# Mutations in a minibinder against maleylacetoacetate isomerase

The target is maleylacetoacetate isomerase from Pseudomonadota.

Target sequence: MNTELTLYGYWRSSAAYCVRIALNLKGLAYRQEPVHLVKDGGQQHQDAYRELNPQGLVPLLVDAGNAGGEIRIAQSLAILEYLEEVFPVPALLPADPAQRALVRSLAMHIACEVHPLNNLRVLQYLKAELGVSDEAKDAWYRHWVGAGLAAVEKGLEAFGGKLSLGSRPGYLEACLVPQVYNARRFDCDLSAYPRILDIAARCEALEAFRNAAPEVQPDAQ

Starting sequence of the 88-residue minibinder: MSELERLFLEFARRGKEGSMSWEEYQKQKERIVKKFIKLIKSEGVEEEIAEMLRLIVEQGAYFILNELQNYADKLLYIAEKYGVKLRQ

Folding the sequences together gives this model.
């Protein structure tokens, strides 16, 4: 038996990585459909993909088993919210409304303030349309990662050294670990972020996170 | 209500609350799965199996069904026979 879930993604996409972690934490089986963001001029731009997802981004979750009929969900956080409502065991968010809001606030800072500024389409525009050098593009990337992680590092003080669900990772860590992966890829200095580094190390030791890692995906290069 | 059903409902409640550590969650999950496998292998218990499937659907604990792929044909048969709507 399976859940009839298909994830359209790219192995190195931080947003797709976030959804893989969430699916693994929920213990949900899913099929992966690769959408290569560079090959063939970026497969996310092809008409066939744009018909499935007018936003032209990854990830896209297709739930063919949804009770009201097949649903196609773009946006990593919308996908996580859907999974939380339809497959509520185990939870990815705390039960208390105030704690839920704090967890969402930090996760949304990553997904809404850092990821969009450093998305491939923005980086390509900087180079192709604005003539930004590779060095300046990488400096742009590191700047926004640094600003975002600094804010998250400060916000983690409210968690007292615990994971967002106390002894268990969830929604926040699903967003945070992929951002740490990207920070490492772009040679960001993470020494200022000991709480983030501790959380990432604890999560990366878990099977759910290791199996979601970009390097072990079927489309990894 | 059987002991397995009560154990599963308490596990699901705690899983929704996030009240278990990851280690405790994994242990309780394994305990539930082992007990359900024992039930699935028993004779004359189709209604009990159907009720467990109904509870799994109601609680949204579909990950249990992924642990039970080796029994998929029997579980699908029982679900259809007793009117339990499973995801495909």
């Amino acid at each position: 038996m399976n859940t009839e879930l298909t994830l359209y993604g790219y192995w190195r996409s931080s947003a797709a990585y976030c959804v893989r972690i969430a699916l693994n934490l929920k213990g949900l089986a899913y099929r992966q459909e690769p959408v290569h963001l560079v090959k063939d001029g970026g497969q996310q731009h092809q008409d066939a993909y744009r018909e499935l997802n007018p936003q032209g981004l990854v990830p896209l979750l297709v739930d063919a088993g949804n009770a009201g009929g097949e649903i196609r969900i773009a946006q990593s956080l919308a996908i996580l919210e859907y999974l939380e409502e339809v497959f509520p065991v185990p939870a990815l968010l705390p039960a208390d409304p105030a704690q839920r809001a704090l967890v969402r606030s930090l996760a949304m800072h990553i997904a809404c303030e850092v990821h969009p500024l450093n998305n491939l389409r923005v980086l390509q525009y900087l180079k192709a349309e604005l003539g930004v050098s590779d060095e300046a593009k990488d400096a742009w990337y590191r700047h926004w990662v640094g600003a975002g992680l600094a804010a998250v590092e400060k916000g983690l003080e409210a968690f007292g050294g615990k994971l967002s669900l106390g002894s268990r990772p969830g929604y926040l860590e699903a967003c945070l670990v992929p951002q740490v992966y990207n920070a490492r890829r772009f040679d960001c200095d993470l020494s200022a972020y000991p709480r983030i580094l501790d959380i990432a190390a604890r999560c990366e030791a878990l099977e759910a996170f290791r199996n979601a890692a970009p390097e072990v995906q079927p489309d990894a290069q | 209500m059987s002991e397995l059903e009560r154990l599963f409902l308490e596990f699901a409640r705690r899983g929704k609350e996030g009240s278990m550590s990851w280690e405790e969650y994994q242990k309780q999950k394994e305990r539930i799965v082992k007990k359900f496998i024992k039930l699935i292998k028993s004779e004359g218990v189709e209604e009990e199996i159907a009720e467990m499937l109904r509870l799994i659907v109601e609680q949204g604990a579909y990950f249990i069904l992924n642990e039970l792929q080796n029994y998929a044909d029997k579980l699908l048969y029982i679900a259809e026979k007793y009117g339990v709507k499973l995801r495909q």

All structures and binding outcomes here are computed predictions, not measurements.

## Q88N

Gln88, the binder's last residue, only grazes target Asn2 and Glu4. Q88N keeps its amide and shortens the side chain by one carbon. With the starting design as the point of comparison, the predicted binding outcome is a large loss.

The mutant cannot be placed reliably on the target, so there are no new contacts to inspect. The faint original contacts do not explain so large an effect. The starting design remains the running best.

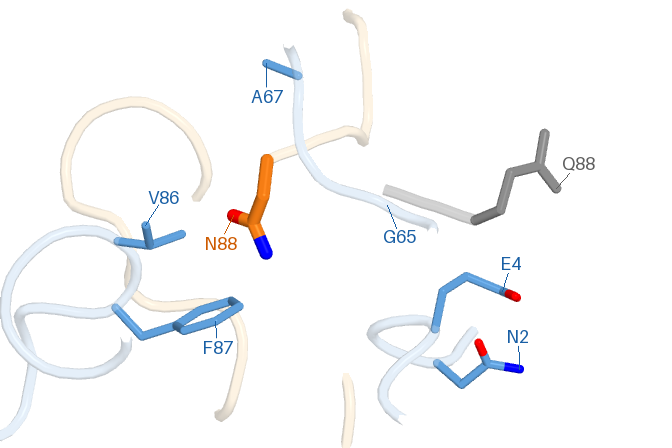
Q88N overlaid on the earlier design's pose, with the old side chain in gray, the new one in orange, and target Asn2, Glu4, Gly65, Ala67, Val86 and Phe87 in blue. Each close-up shows one of several predicted models, with close polar atoms joined by dashes; the discussion ignores those that don't recur across predictions.

## E5Q

Binder Glu5 sits in helix 1 and makes no lasting contact with the target. E5Q removes its negative charge while keeping its size. In predicted binding, the advantage goes to the running best by a wide margin.

No dependable bound arrangement emerges for this mutant. The charge might matter within the binder itself, but the interface offers no explanation. Glu5 stays.

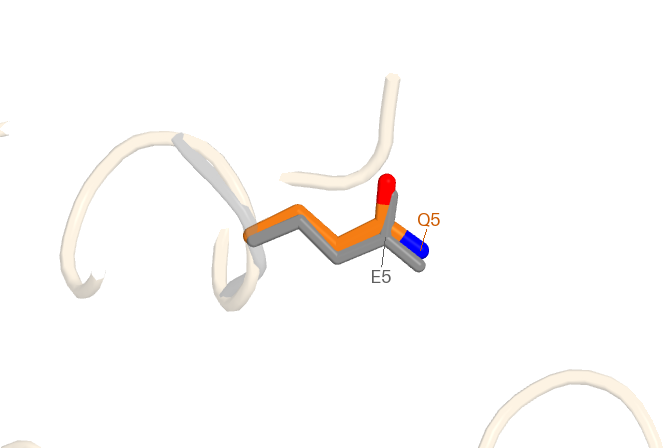
E5Q overlaid on the earlier design's pose, with no target residue near enough to draw.

## F63A+Q69E

Binder Phe63, in helix 4, rests against target Gly27, Val89 and Pro90. Binder Gln69, in a loop, touches target Met1 and hydrogen-bonds to its backbone. F63A+Q69E, when placed in the running best, shifts predicted binding strongly in the favorable direction.

Ala63 keeps only the Gly27 contact, while Glu69 engages Met1 just as glutamine did. Removing the ring may let helix 4 settle more comfortably against the target, or the new charge may help. Neither mutation is tested alone, so the credit cannot be divided. Both are carried forward.

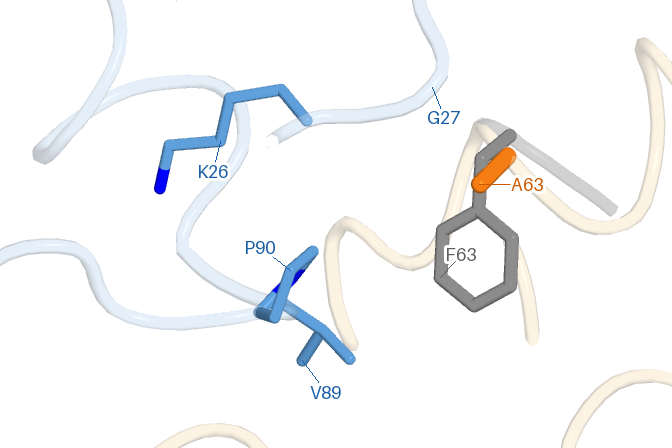
F63A beside target Lys26, Gly27, Val89 and Pro90.

## N66T

Binder Asn66, in helix 4, hydrogen-bonds to the backbone of target Gly27. N66T exchanges its amide for a hydroxyl on a branched side chain. The predicted binding outcome, relative to the running best, is a gain.

Thr66 also bonds to the Gly27 backbone, so the gain comes without a new partner. Its compact shape, branched at the beta carbon, probably fits this spot better. N66T joins the running best.

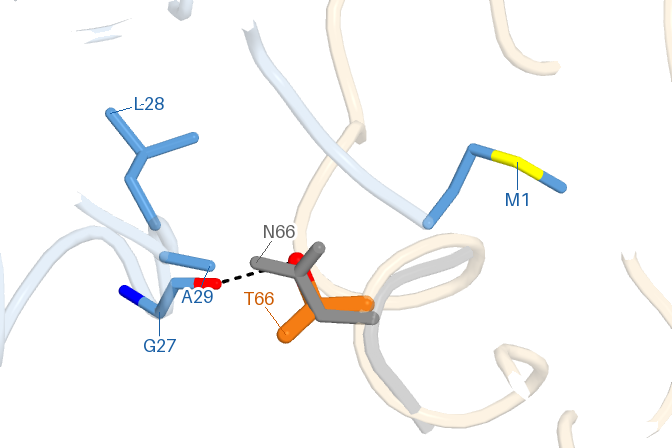
N66T with target Met1, Gly27, Leu28 and Ala29.

## L76R

Binder Leu76, in helix 5, touches target Met1 in the starting design but has no consistent partner in the running best. L76R puts a long, positive side chain there. Mutant versus running best is roughly a tie in predicted binding.

Arg76 just brushes Met1, and elsewhere binder Ser21 meets target Ser167. The position seems peripheral enough to leave a charge in solvent. The mutation is not kept.

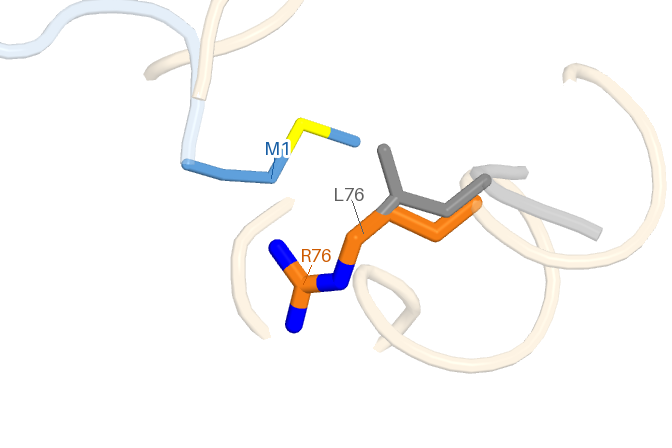
L76R next to target Met1.

## V45K

Binder Val45 lies in a loop with no persistent target contact. V45K replaces this small hydrophobic residue with a flexible, charged one. Placed in the running best, it favorably shifts predicted binding.

Lys45 does not engage the target either. Elsewhere, binder Trp22 gains a backbone-to-backbone hydrogen bond with target Ser167, and binder Ala72 loses touch with target Met1. The benefit is presumably indirect, perhaps a small change in how the binder sits. V45K is carried forward.

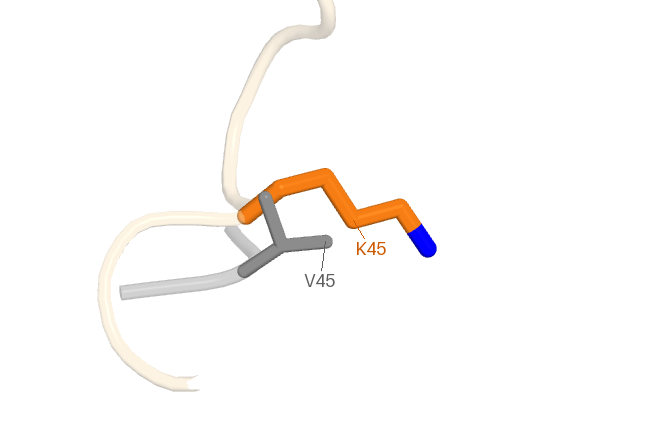
V45K, with no target residue within drawing range.

## W22Y+A63Y

Binder Trp22, in helix 2, lies against target Leu25, Arg168 and Leu206 and has the backbone bond to Ser167. Binder Ala63 touches target Gly27. W22Y+A63Y shrinks the first side chain and enlarges the second. Compared with the running best, the predicted binding outcome is a heavy loss.

The model finds no trustworthy placement for the mutant. Tyrosine may cover the tryptophan's patch poorly, and a ring at position 63 may crowd Gly27, but the pair does not separate these effects. Neither mutation is kept.

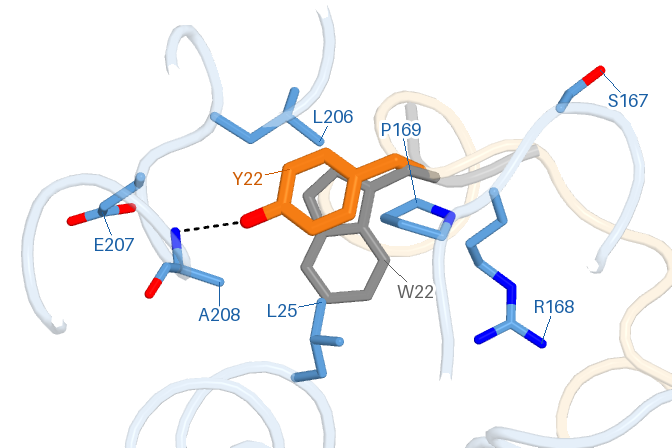
W22Y among target Leu25, Ser167, Arg168, Pro169 and Leu206.

## E17W

Binder Glu17, in helix 1, makes only glancing contact with target Ala95. E17W swaps the acid for a large aromatic group. On predicted binding, the running best has the advantage over this mutant.

Trp17 does make fuller contact with Ala95. An alanine offers little surface, however, so much of the ring probably stays exposed where glutamate was comfortably solvated. Glu17 is retained.

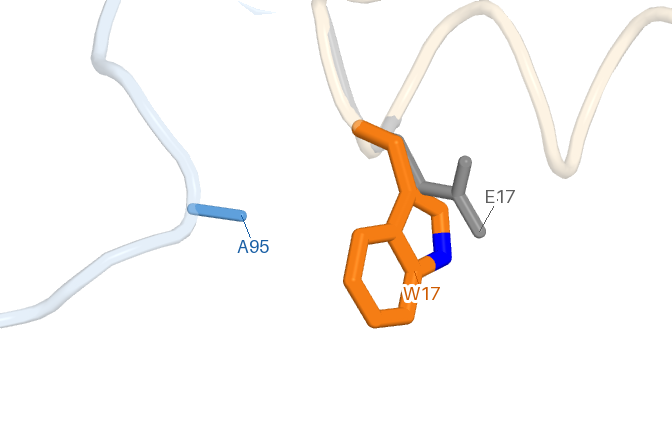
E17W next to target Ala95.

## L65H

Binder Leu65, in helix 4, nestles against target Met1, and their backbones share a hydrogen bond. L65H introduces a polar ring. In the running best, it shifts predicted binding sharply for the worse.

His65 has no stable target contact. Binder Leu76, which had regained Met1, also loses it, and the hydrogen bonds from binder Trp22 to target Ser167 and from binder Arg87 to target Thr3 disappear. The hydrophobic pairing of leucine with methionine likely helps position the wider interface. Leu65 stays.

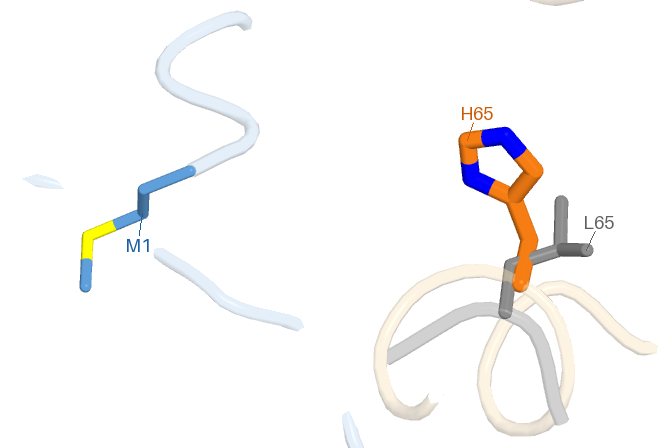
L65H beside target Met1.

## G60L

Binder Gly60, in the loop before helix 4, forms a backbone-to-backbone hydrogen bond with target Val89. G60L adds a bulky side chain where there was none. The predicted result for binding, against the running best, is a large loss.

The mutant's position on the target is too uncertain to assign contacts. Glycine probably allows the close approach or the backbone angles that this bond needs, and leucine could obstruct either. The mutation is dropped.

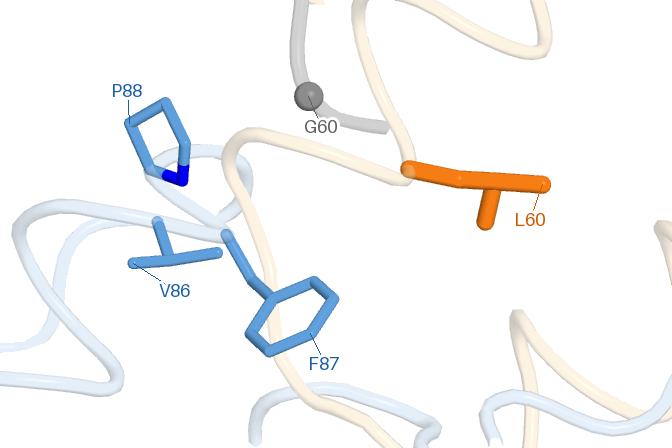
G60L overlaid on the earlier design's pose, with target Val86, Phe87 and Pro88.

## R87E

Arg87, in the binder's tail, forms a salt bridge with target Asp63, hydrogen-bonds to the backbone of target Thr3, and lies along target Gly65 and Phe87. R87E reverses its charge. Between mutant and running best, predicted binding heavily favors the running best.

Glu87 keeps only the Gly65 contact, and its carboxylate is probably repelled by Asp63. Binder Phe11 now touches target Val89, binder Ala72 touches target Met1, and binder Gln88 makes a backbone bond with Gly65, but these do not compensate. Arg87 stays.

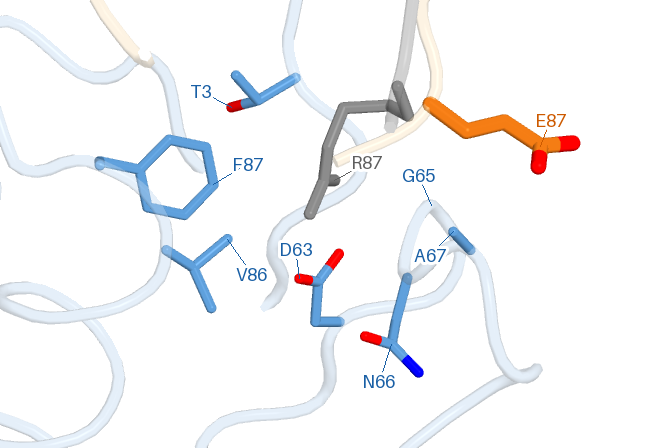
R87E with target Thr3, Asp63, Gly65 and Phe87.

## R87L

R87L replaces the same binder arginine, the partner of target Thr3, Asp63, Gly65 and Phe87, with an uncharged hydrophobic residue. Introduced into the running best, it gives a large unfavorable shift in predicted binding.

Leu87 touches target Glu4 and Gly65. Binder Gln88 gains backbone bonds with target Gly65 and Ala67, while binder Leu65 loses its bond to target Met1. Since a neutral residue also fares badly, repulsion is unlikely to be the whole story: arginine's positive charge and reach appear valuable in themselves. R87L is discarded.

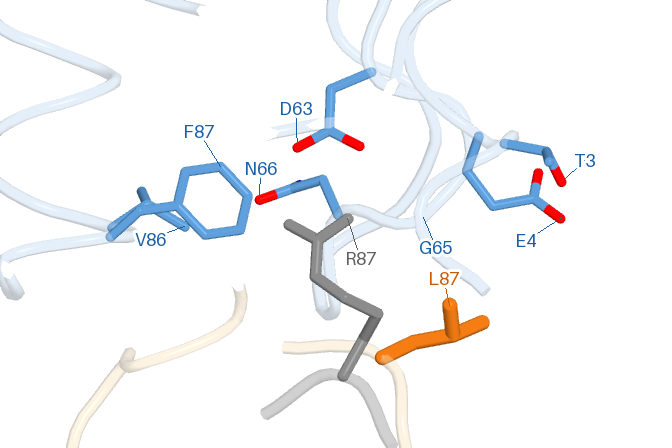
R87L with target Thr3, Glu4, Asp63, Gly65 and Phe87.

## T66V

Binder Thr66 hydrogen-bonds to the backbone of target Gly27. T66V keeps the branched shape but replaces the hydroxyl with a methyl group. With the running best as the reference, the predicted binding outcome is about even.

Val66 gives up the Gly27 bond and makes a backbone-to-backbone bond with target Met1, while binder Phe11 reaches target Val89. This suggests that shape matters more here than the hydroxyl, although the new contacts may offset its loss. Thr66 remains.

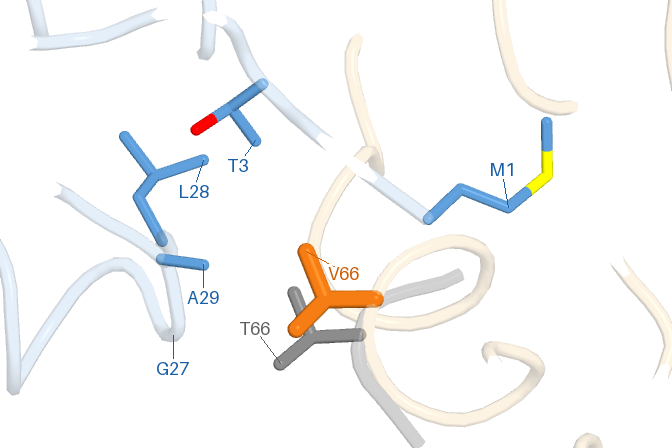
T66V near target Met1, Thr3, Gly27, Leu28 and Ala29.

## L76M

In the current running best, binder Leu76 sits against target Met1. L76M substitutes a more flexible hydrophobic side chain of similar size. Mutant and running best are essentially tied in predicted binding.

Met76 preserves the Met1 contact, and binder Phe11 again picks up target Val89. Together with L76R on an earlier design, this points to a tolerant position. Leu76 is kept.

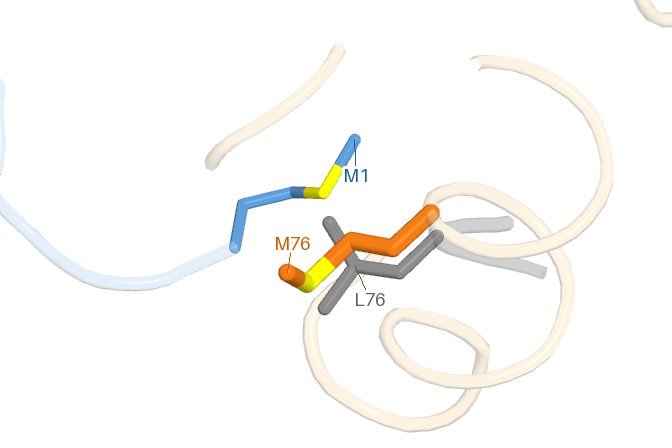
L76M alongside target Met1.

## K45N+T66N

Binder Lys45 has no regular target partner, and binder Thr66 bonds to the backbone of target Gly27. K45N+T66N makes both asparagine, restoring the starting residue at position 66. Placed in the running best, the pair unfavorably shifts predicted binding.

Asn45 stays out of contact and Asn66 keeps the Gly27 bond, but binder Trp22 and Arg87 lose their hydrogen bonds to target Ser167 and Thr3, respectively. The result agrees with the earlier gains from N66T and V45K, though each mutation's share is unknown. Neither is adopted.

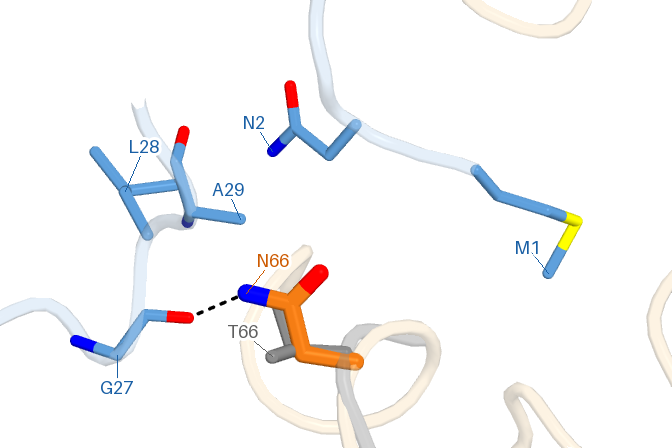
T66N with target Met1, Asn2, Gly27, Leu28 and Ala29.

## W22F

Binder Trp22 spans target Leu25, Arg168 and Leu206, with its backbone bonded to target Ser167. W22F keeps the position aromatic with a smaller ring. The predicted binding outcome, set against the running best, is a loss.

Phe22 still meets Arg168 and Leu206 but loses Leu25 and the Ser167 bond. The larger indole seems necessary to cover the whole patch, which would also fit the result for W22Y+A63Y. Trp22 stays.

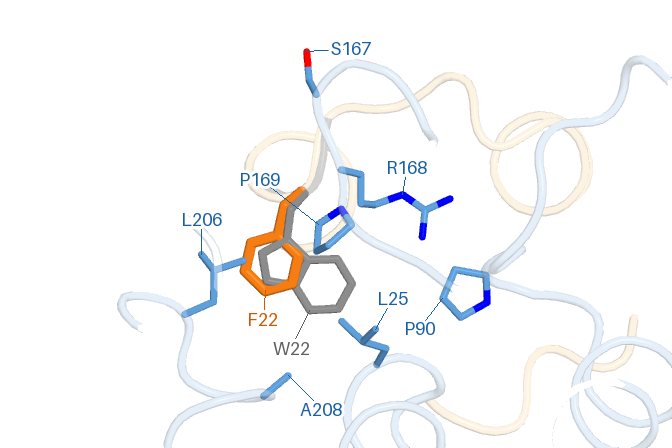
W22F among target Leu25, Pro90, Ser167, Arg168 and Leu206.

## T66W

T66W replaces binder Thr66, the hydrogen-bond partner of target Gly27, with the largest side chain. In predicted binding, the advantage lies with the running best.

Trp66 trades the Gly27 bond for contact with target Leu28 and Ala29. Binder Glu69 and Ala72 gain contact with target Met1, and binder Arg87 adds a salt bridge to target Glu4. However, binder Trp22, Leu65 and Arg87 lose their hydrogen bonds to target Ser167, Met1 and Thr3, respectively. The bulk probably nudges the binder out of its preferred seat. T66W is not kept.

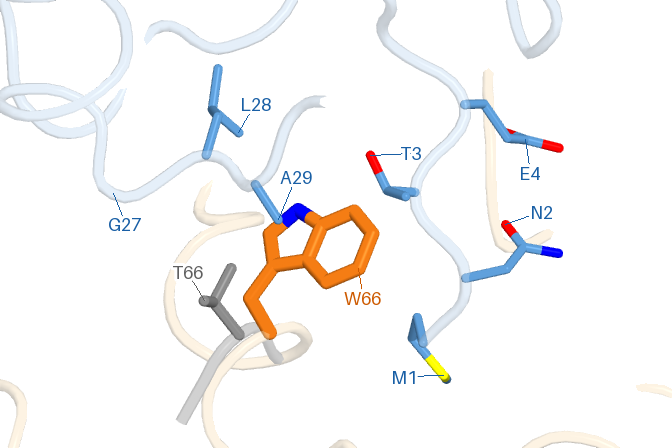
T66W near target Met1, Thr3, Glu4, Gly27, Leu28 and Ala29.

## F63A+Q69E+N66T+V45K

The overall best design carries these four mutations and is predicted to bind far better than the starting design, with a confidently modelled interface.

Final sequence: MSELERLFLEFARRGKEGSMSWEEYQKQKERIVKKFIKLIKSEGKEEEIAEMLRLIVEQGAYAILTELENYADKLLYIAEKYGVKLRQ

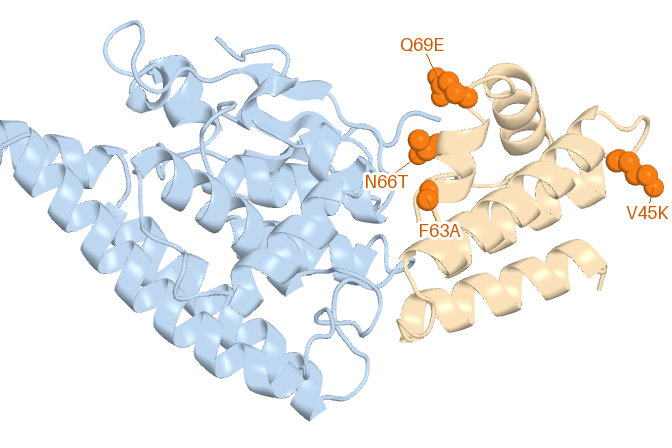
The final complex, with the target in pale blue, the binder in pale orange, and the side chains that differ from the start as orange spheres.

## What this target wants from a binder

The predictions favor three side-chain anchors on the binder. Trp22 supplies a broad aromatic surface for target Leu25, Arg168 and Leu206. Leu65 gives target Met1 a hydrophobic partner. Arg87 brings a long, positive side chain to target Asp63, Thr3 and Phe87.

Around the start of binder helix 4, they favor small residues: glycine at 60 for the backbone bond to target Val89, and a compact, branched threonine or valine at 66. Alanine at 63 is favored together with glutamate at 69. Lysine at binder position 45 helps without a lasting target contact, and position 76 accepts leucine, methionine or arginine.

The predictions argue against a smaller ring at binder position 22, histidine at 65, an acidic or hydrophobic replacement at 87, and added bulk at 17, 60 or 66, even where new contacts appear. They also favor leaving binder Glu5 and Gln88 alone, since conservative mutations there are very costly for reasons the contacts do not reveal.